# Mutations in a minibinder against a P27 family phage terminase small subunit

The target was the P27 family phage terminase small subunit from Burkholderiales.

Target sequence: MKKSDPRPPAHLSAAAKKLWAKLLDDYALDDAAGQLLLQSACEAYDRLQEARRVLDKEGAVVKDRWGQAKPHPAAGIERDARSQMHSALRLMKLAPGDLGGD

Starting binder sequence: SLEEIKAIARRILALLESGDFDDDEVQDLLERLLELVAEVDEEEEEEDEITDEISRLVIKAMIYMVYYQEAKDEGDKEAIKAKIIKVLAEIA

Structure prediction before any mutation:
Amino acid sequence: MKKSDPRPPAHLSAAAKKLWAKLLDDYALDDAAGQLLLQSACEAYDRLQEARRVLDKEGAVVKDRWGQAKPHPAAGIERDARSQMHSALRLMKLAPGDLGGD
Amino acid sequence: SLEEIKAIARRILALLESGDFDDDEVQDLLERLLELVAEVDEEEEEEDEITDEISRLVIKAMIYMVYYQEAKDEGDKEAIKAKIIKVLAEIA
């Protein structure tokens, strides 16, 4: 990431900052629309990983006070965060050929 | 550790090459792999060309997998899967 590049928000995780830097390096995302999409994707990535850590520790199924099984609240958060991240990445128009490797 | 990164990459490769894999599981493993690479890099506290290259490769594979899951044409899906395999082979 070059010194002149927009800095990632400080609250992003180390992994999210790597995602920010590599996307900015590989694509022209330094305009206002690109920056909004980039921040959306990176924040969603962090939210996704936080939800996954909760699910890993507590399980995807929990019991209510009557002993009935129900989905852990973090499962919905995981699904929503993944959807947000994937939508932001898609809106950046990162076609498979544009990632290199052809 | 670097060995753990390579082990996860090899696990993902085995799933993809099997032809009988859960799309969400592969996506999940790729997204976890990026977090692990960042943890390894953070523990070293210095910029490392090896972990930077691995990060780039993992991010590429992760994005390819997003497009794999959204593709409707089976030919497109196979082409994208081949790219993911090629990228992960560079890590493993």

Every structure and binding effect described here was predicted by computation, not measured.

1. The starting binder, the first reference, received D28S in helix 2 and R56Y and I59V in helix 3. D28 had formed a salt bridge with target R52, R56 had grazed target K22, and I59 had rested on target L19 and K22. Predicted binding was reduced. S28 hydrogen-bonded to target R52, Y56 lay against target K22 and D26, and V59 added target L23. The lost salt bridge may have outweighed these gains, but no mutation was tested alone.

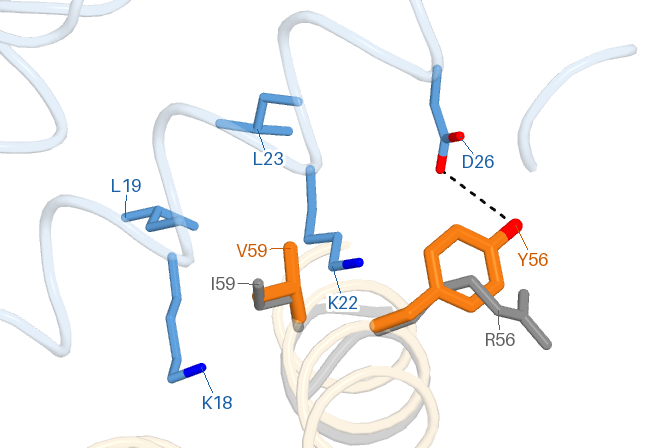
I59V and R56Y near target L19, K22, L23 and D26, with old side chains gray, new ones orange and target residues blue. Throughout, dashed lines are the polar contacts of just the one model drawn; the text follows the consensus of the predictions, so the two can differ.

2. D28Q was combined with D52E in helix 3 and I80M in helix 4. D28 had paired with target R52, D52 had brushed target K18 and K22, and I80 had made no lasting contact. The variant underperformed in silico. Q28 only skimmed target R52 and R82, while E52 and M80 had no steady partners. Binder R32 also left target R52, so looser packing there was a possible cause.

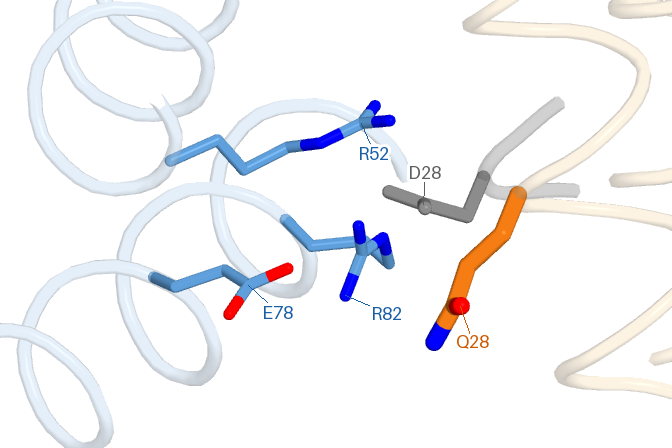
D28Q with target R52, E78 and R82.

3. D28R alone reversed the charge that had attracted target R52 and sat close to the acidic target E78. Predicted binding was essentially unchanged, and the reference stayed. R28 faced the like charge of target R52, but binder E35 gained contacts with target Y45, and V37 with target K18. These may have offset the missing salt bridge.

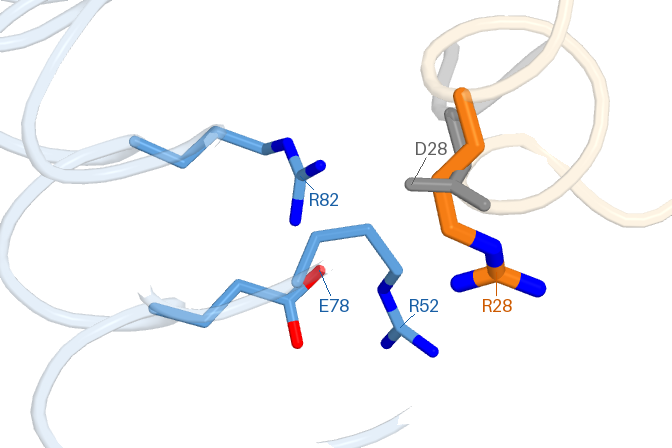
D28R beside target R52, E78 and R82.

4. A38G in helix 2 came with Y64F and V66T in helix 3. A38 had nestled against target A14, A15 and K18, Y64 against target L99, and V66 against target H86. By the model, this variant was far less likely to bind. No reliable complex emerged, leaving its contacts unknown. Glycine removes a packing methyl group and tends to loosen helices, though either other mutation could have contributed.

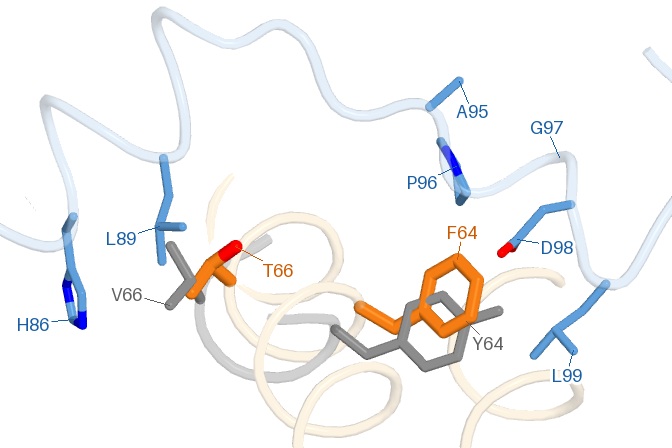
Y64F and V66T near target H86, L89, P96 and L99.

5. This trial made R56K, I59L and, in helix 4, K83F. R56 had lightly touched target K22, I59 had covered target L19 and K22, and K83 had formed a salt bridge with target D102. The modelled interaction got much weaker, and the binder could not be placed with confidence. A changed shape at 59 or the lost charge at 83 might have been responsible.

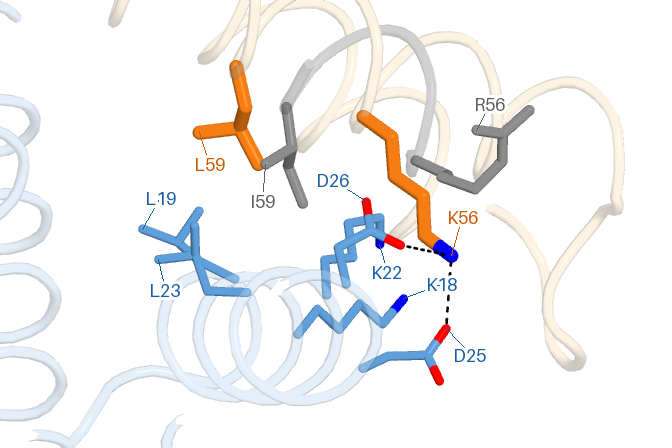
I59L and R56K near target K18, L19, K22 and L23.

6. E31K altered a helix 2 glutamate that had lain against target M85, with a hydrogen bond to target H86 and a backbone hydrogen bond to target Y45. Predicted binding was sharply reduced, with no dependable pose. Lysine probably suited this site poorly because target R52 and R82 already made it positive.

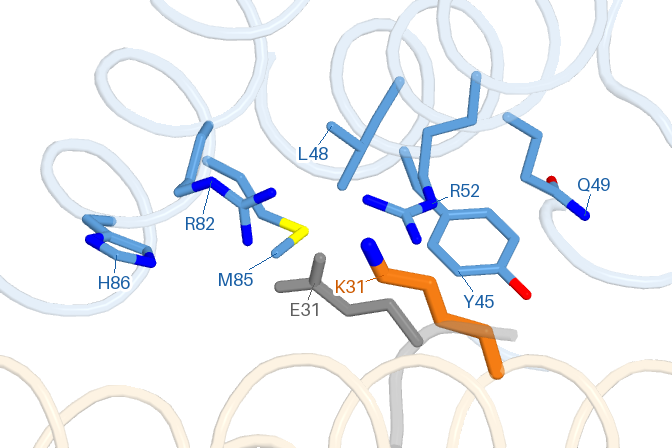
E31K among target Y45, R52, R82, M85 and H86.

7. I59F, V66T and E70D all lay in helix 3. I59 had contacted target L19 and K22, V66 had touched target H86, and E70 had formed a salt bridge with target R90. The result was far inferior by the score, and its placement was uncertain. Phenylalanine may have been too bulky, threonine too polar or aspartate too short, but the trial could not separate these effects.

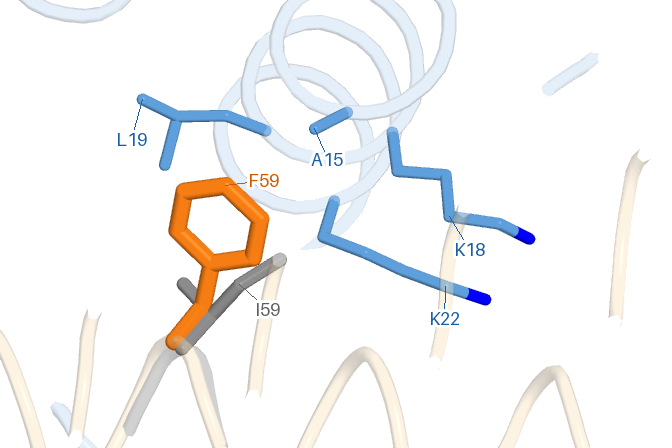
I59F laid onto the reference pose, near target A15, K18, L19 and K22.

8. Q27S shortened a helix 2 residue that had leaned on target H86. It outperformed the starting design in silico and became the reference. S27 only grazed target R82 and H86. Binder E31 lost its hydrogen bond to target H86 but gained packing against target Y45 and L48, and binder M62 also reached target Y45. The smaller side chain perhaps let the helices settle closer.

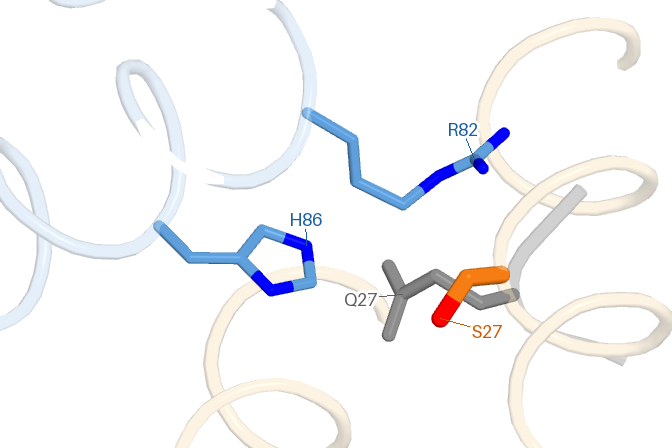
Q27S with target R82 and H86.

9. I59V, now on its own, trimmed the side chain facing target L19 and K22. Predicted binding improved, and the mutation was kept. V59 held both contacts and added target L23, while binder S55 came against target K22. Valine retains isoleucine's branching with one carbon fewer, which plausibly allowed a closer fit. This suggested that the loss in trial 1 came from the accompanying mutations, although the background differed.

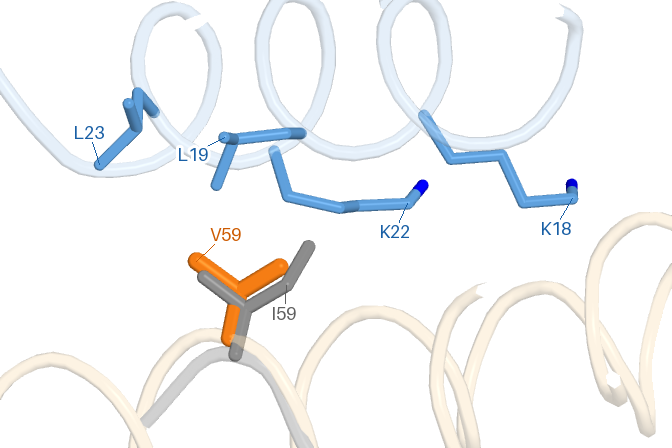
I59V against target K18, L19, K22 and L23.

10. I63V applied the same trimming one turn along helix 3, where I63 had touched target L23 and L94. The variant was about level by the score and was not adopted. V63 retained only target L94, suggesting that this position's contact with target L23 contributed little.

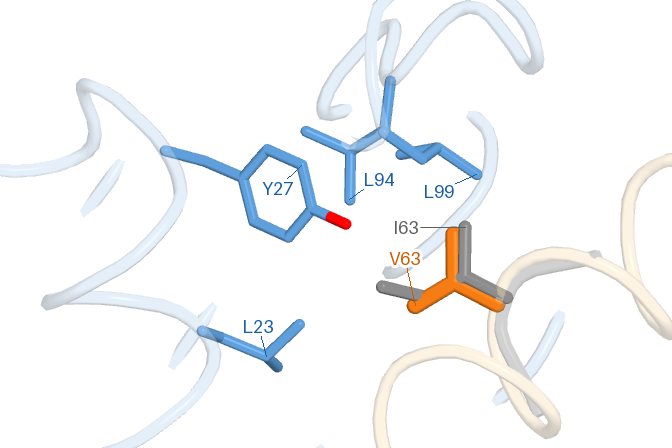
I63V among target L23, Y27, L94 and L99.

11. E31L, A38Y and E42W introduced hydrophobic bulk. In this reference, E31 had formed salt bridges with target R52 and R82, A38 had fitted against target A14, A15 and K18, and E42 had touched target A14. The variant greatly underperformed in silico and gave no trustworthy complex. Lost charge pairing at 31 and crowding around target A14 were both plausible causes.

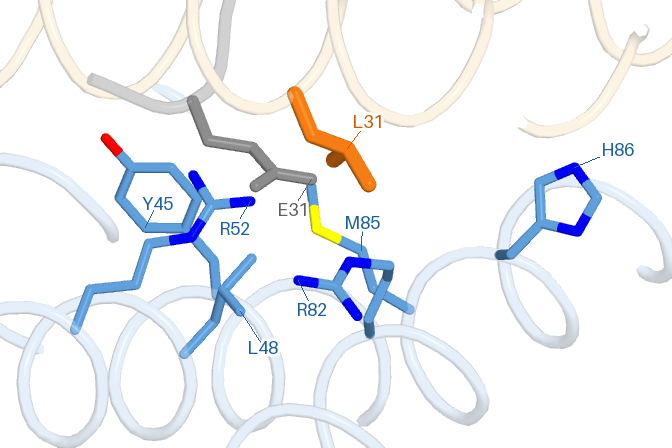
E31L with target Y45, L48, R52, R82 and M85.

12. E31Q removed the charge but kept the approximate shape of the glutamate, which had lain against target Y45, L48 and M85 while pairing with target R52 and R82. The modelled interaction became far weaker, and no pose was convincing. Together with E31K, this implied that the negative charge itself mattered.

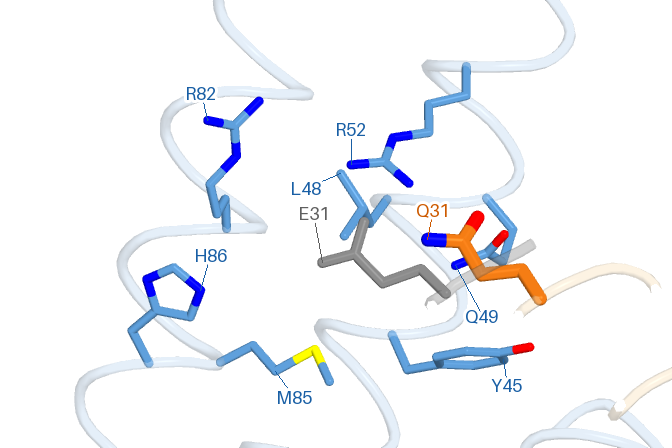
E31Q among target Y45, L48, R52, R82 and M85.

13. Y67F removed the hydroxyl from a helix 3 tyrosine that had touched target L94 and hydrogen-bonded to its backbone. By the model, binding was about as likely as before, so the reference stood. F67 lay against target K93 and L99 instead, and this packing may have compensated for the hydrogen bond.

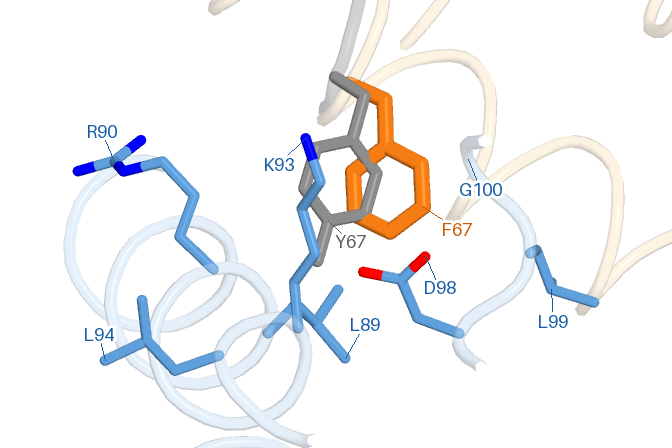
Y67F near target K93, L94 and L99.

14. R32F, L34K and A38G changed helix 2. R32 had touched target R52 and paired with target D56, L34 had contacted target L19 and Y45, and A38 had sat against target A14, A15 and K18. Predicted binding was greatly reduced, and the binder's position was unresolved. A lysine in a hydrophobic patch and a flexible glycine were reasonable suspects, though neither was isolated.

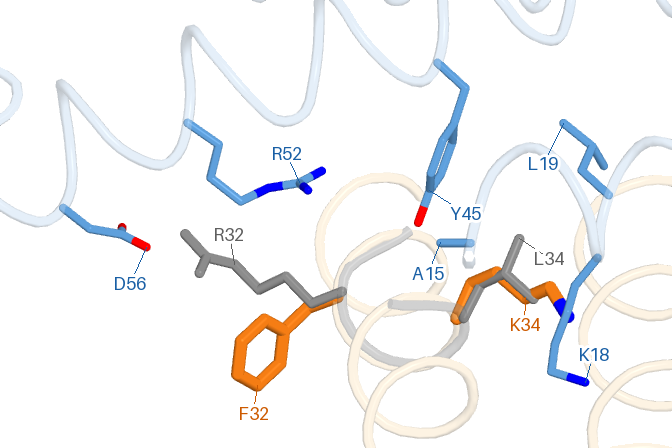
L34K and R32F laid onto the reference pose, near target L19, Y45, R52 and D56.

15. Helix 3 received S55G, V66E and Y67K. S55 had met target K22, V66 had met target H86 and L89, and Y67 had met target L94. The model rated this variant much less likely to bind and offered no reliable arrangement. Charges beside the target's leucines may have been costly, as may a glycine within the helix.

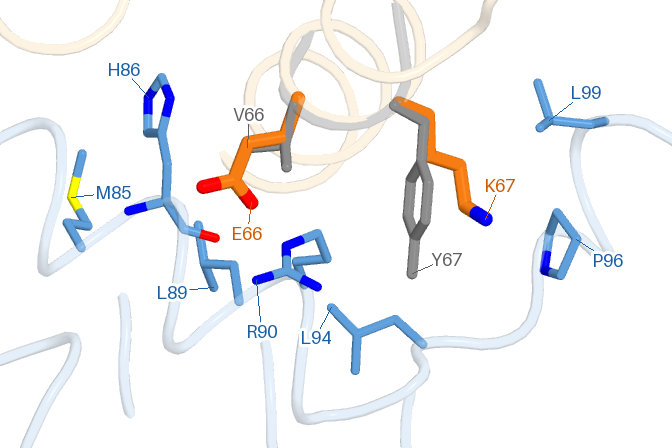
Y67K and V66E laid onto the reference pose, near target H86, L89, R90 and L94.

16. D28R was tried again, now alongside S27 and V59. Here D28 had formed salt bridges with target R52 and R82 while lying near target E78. The variant was superior by the score and became the reference. R28 packed against target R52 despite their like charges, and binder R32 lost its contacts with target R52 and D56. Binder E31 gained a backbone hydrogen bond with target Q49, and Q69 a hydrogen bond with target H86. Given the neutral result in trial 3, the benefit probably depended on the fit created by the earlier mutations.

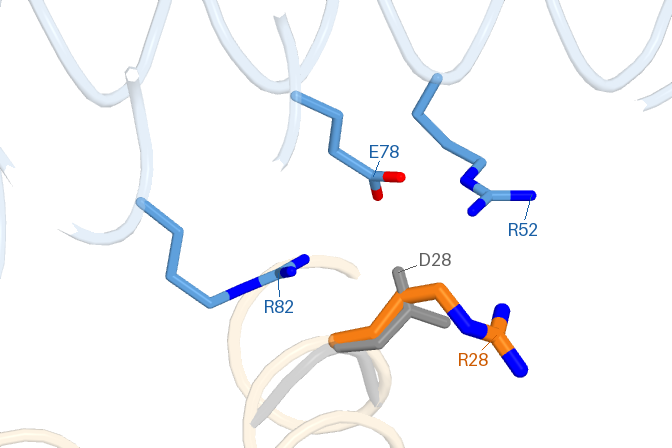
D28R with target R52, E78 and R82.

17. E3P in helix 1 accompanied S55A and Y67N. E3 had no steady target contact, S55 had touched target K22, and Y67 had covered target L94, A95 and P96, bonding to the L94 backbone. The modelled interaction got stronger, and all three were carried forward. P3 remained outside the interface, A55 kept target K22, and N67 only brushed target L94 and P96. Binder I63 gained target L89, while Y64 lost target L99 and Q69 its bond to target H86. Alanine's preference for helices may have helped, but the contacts gave no clear explanation.

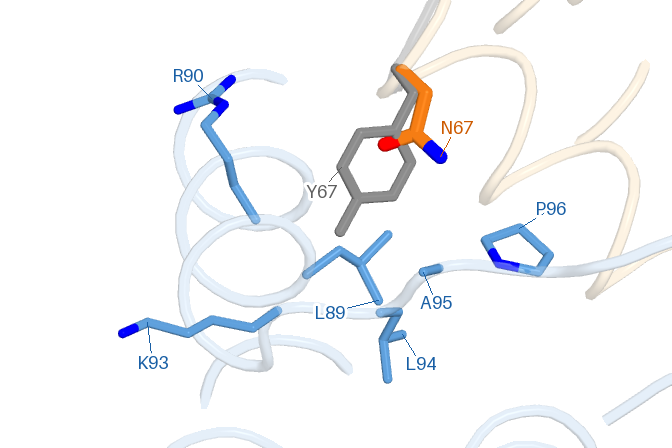
Y67N near target L89, L94, A95 and P96.

18. L34M replaced the helix 2 leucine that had rested on target L19 and Y45. The variant was inferior by the score and was dropped. M34 kept both partners and, like binder A55, added target K18. The contacts did not explain the loss, though flexible methionine may have fitted less snugly.

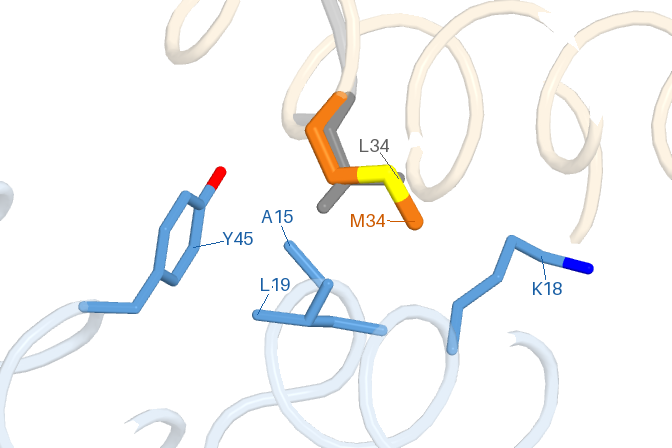
L34M among target A15, K18, L19 and Y45.

19. K86R changed a helix 4 residue that had no lasting contact with the target. Predicted binding was about the same, and the reference was retained. Binder R86 also found no steady partner, as might be expected of a conservative change outside the interface.

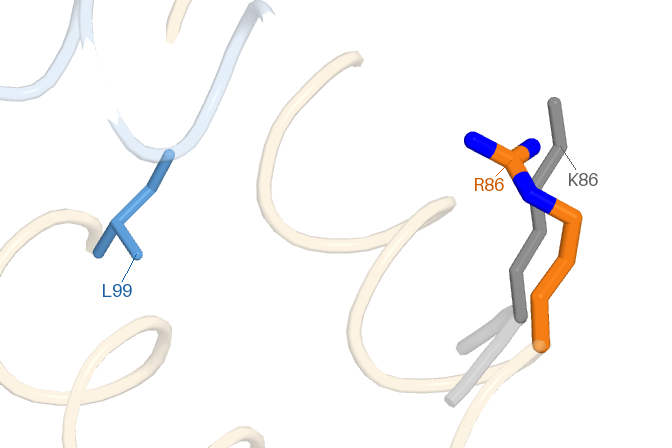
Binder K86R with target L99.

The best design came from trial 17 and carried E3P, Q27S, D28R, S55A, I59V and Y67N. It far outperformed the starting binder in silico, and its interface was predicted with confidence.

Final binder sequence: SLPEIKAIARRILALLESGDFDDDEVSRLLERLLELVAEVDEEEEEEDEITDEIARLVVKAMIYMVNYQEAKDEGDKEAIKAKIIKVLAEIA

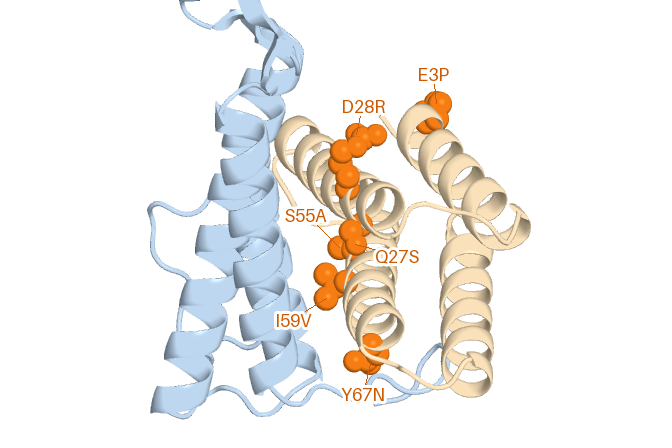
The whole final complex, with the target pale blue, the binder pale orange and side chains that differ from the start as orange spheres.

The predictions favored a binder that engaged this target through helices 2 and 3. The clearest requirement was glutamate at binder position 31, paired with target R82 and packed against target Y45, L48 and M85. Single mutations also favored leucine over methionine at 34, valine over isoleucine at 59 against target L19, K22 and L23, and a small serine at 27. Arginine at 28 helped only once S27 and V59 were present.

The best model also placed a small A38 against target A14 and A15, hydrophobic I63 and V66 around target L89, and acidic E35, D41, D52 and E70 opposite target R53, K18, K22 and R90, respectively. Their individual importance was less certain, and position 63 tolerated valine, just as 67 did without tyrosine. Above all, the predictions argued against neutralizing or reversing E31. More tentatively, from combined mutations, they disfavored glycine in the contact helices, aromatic bulk at 38 or 59, and polar or charged side chains at 34 or 66.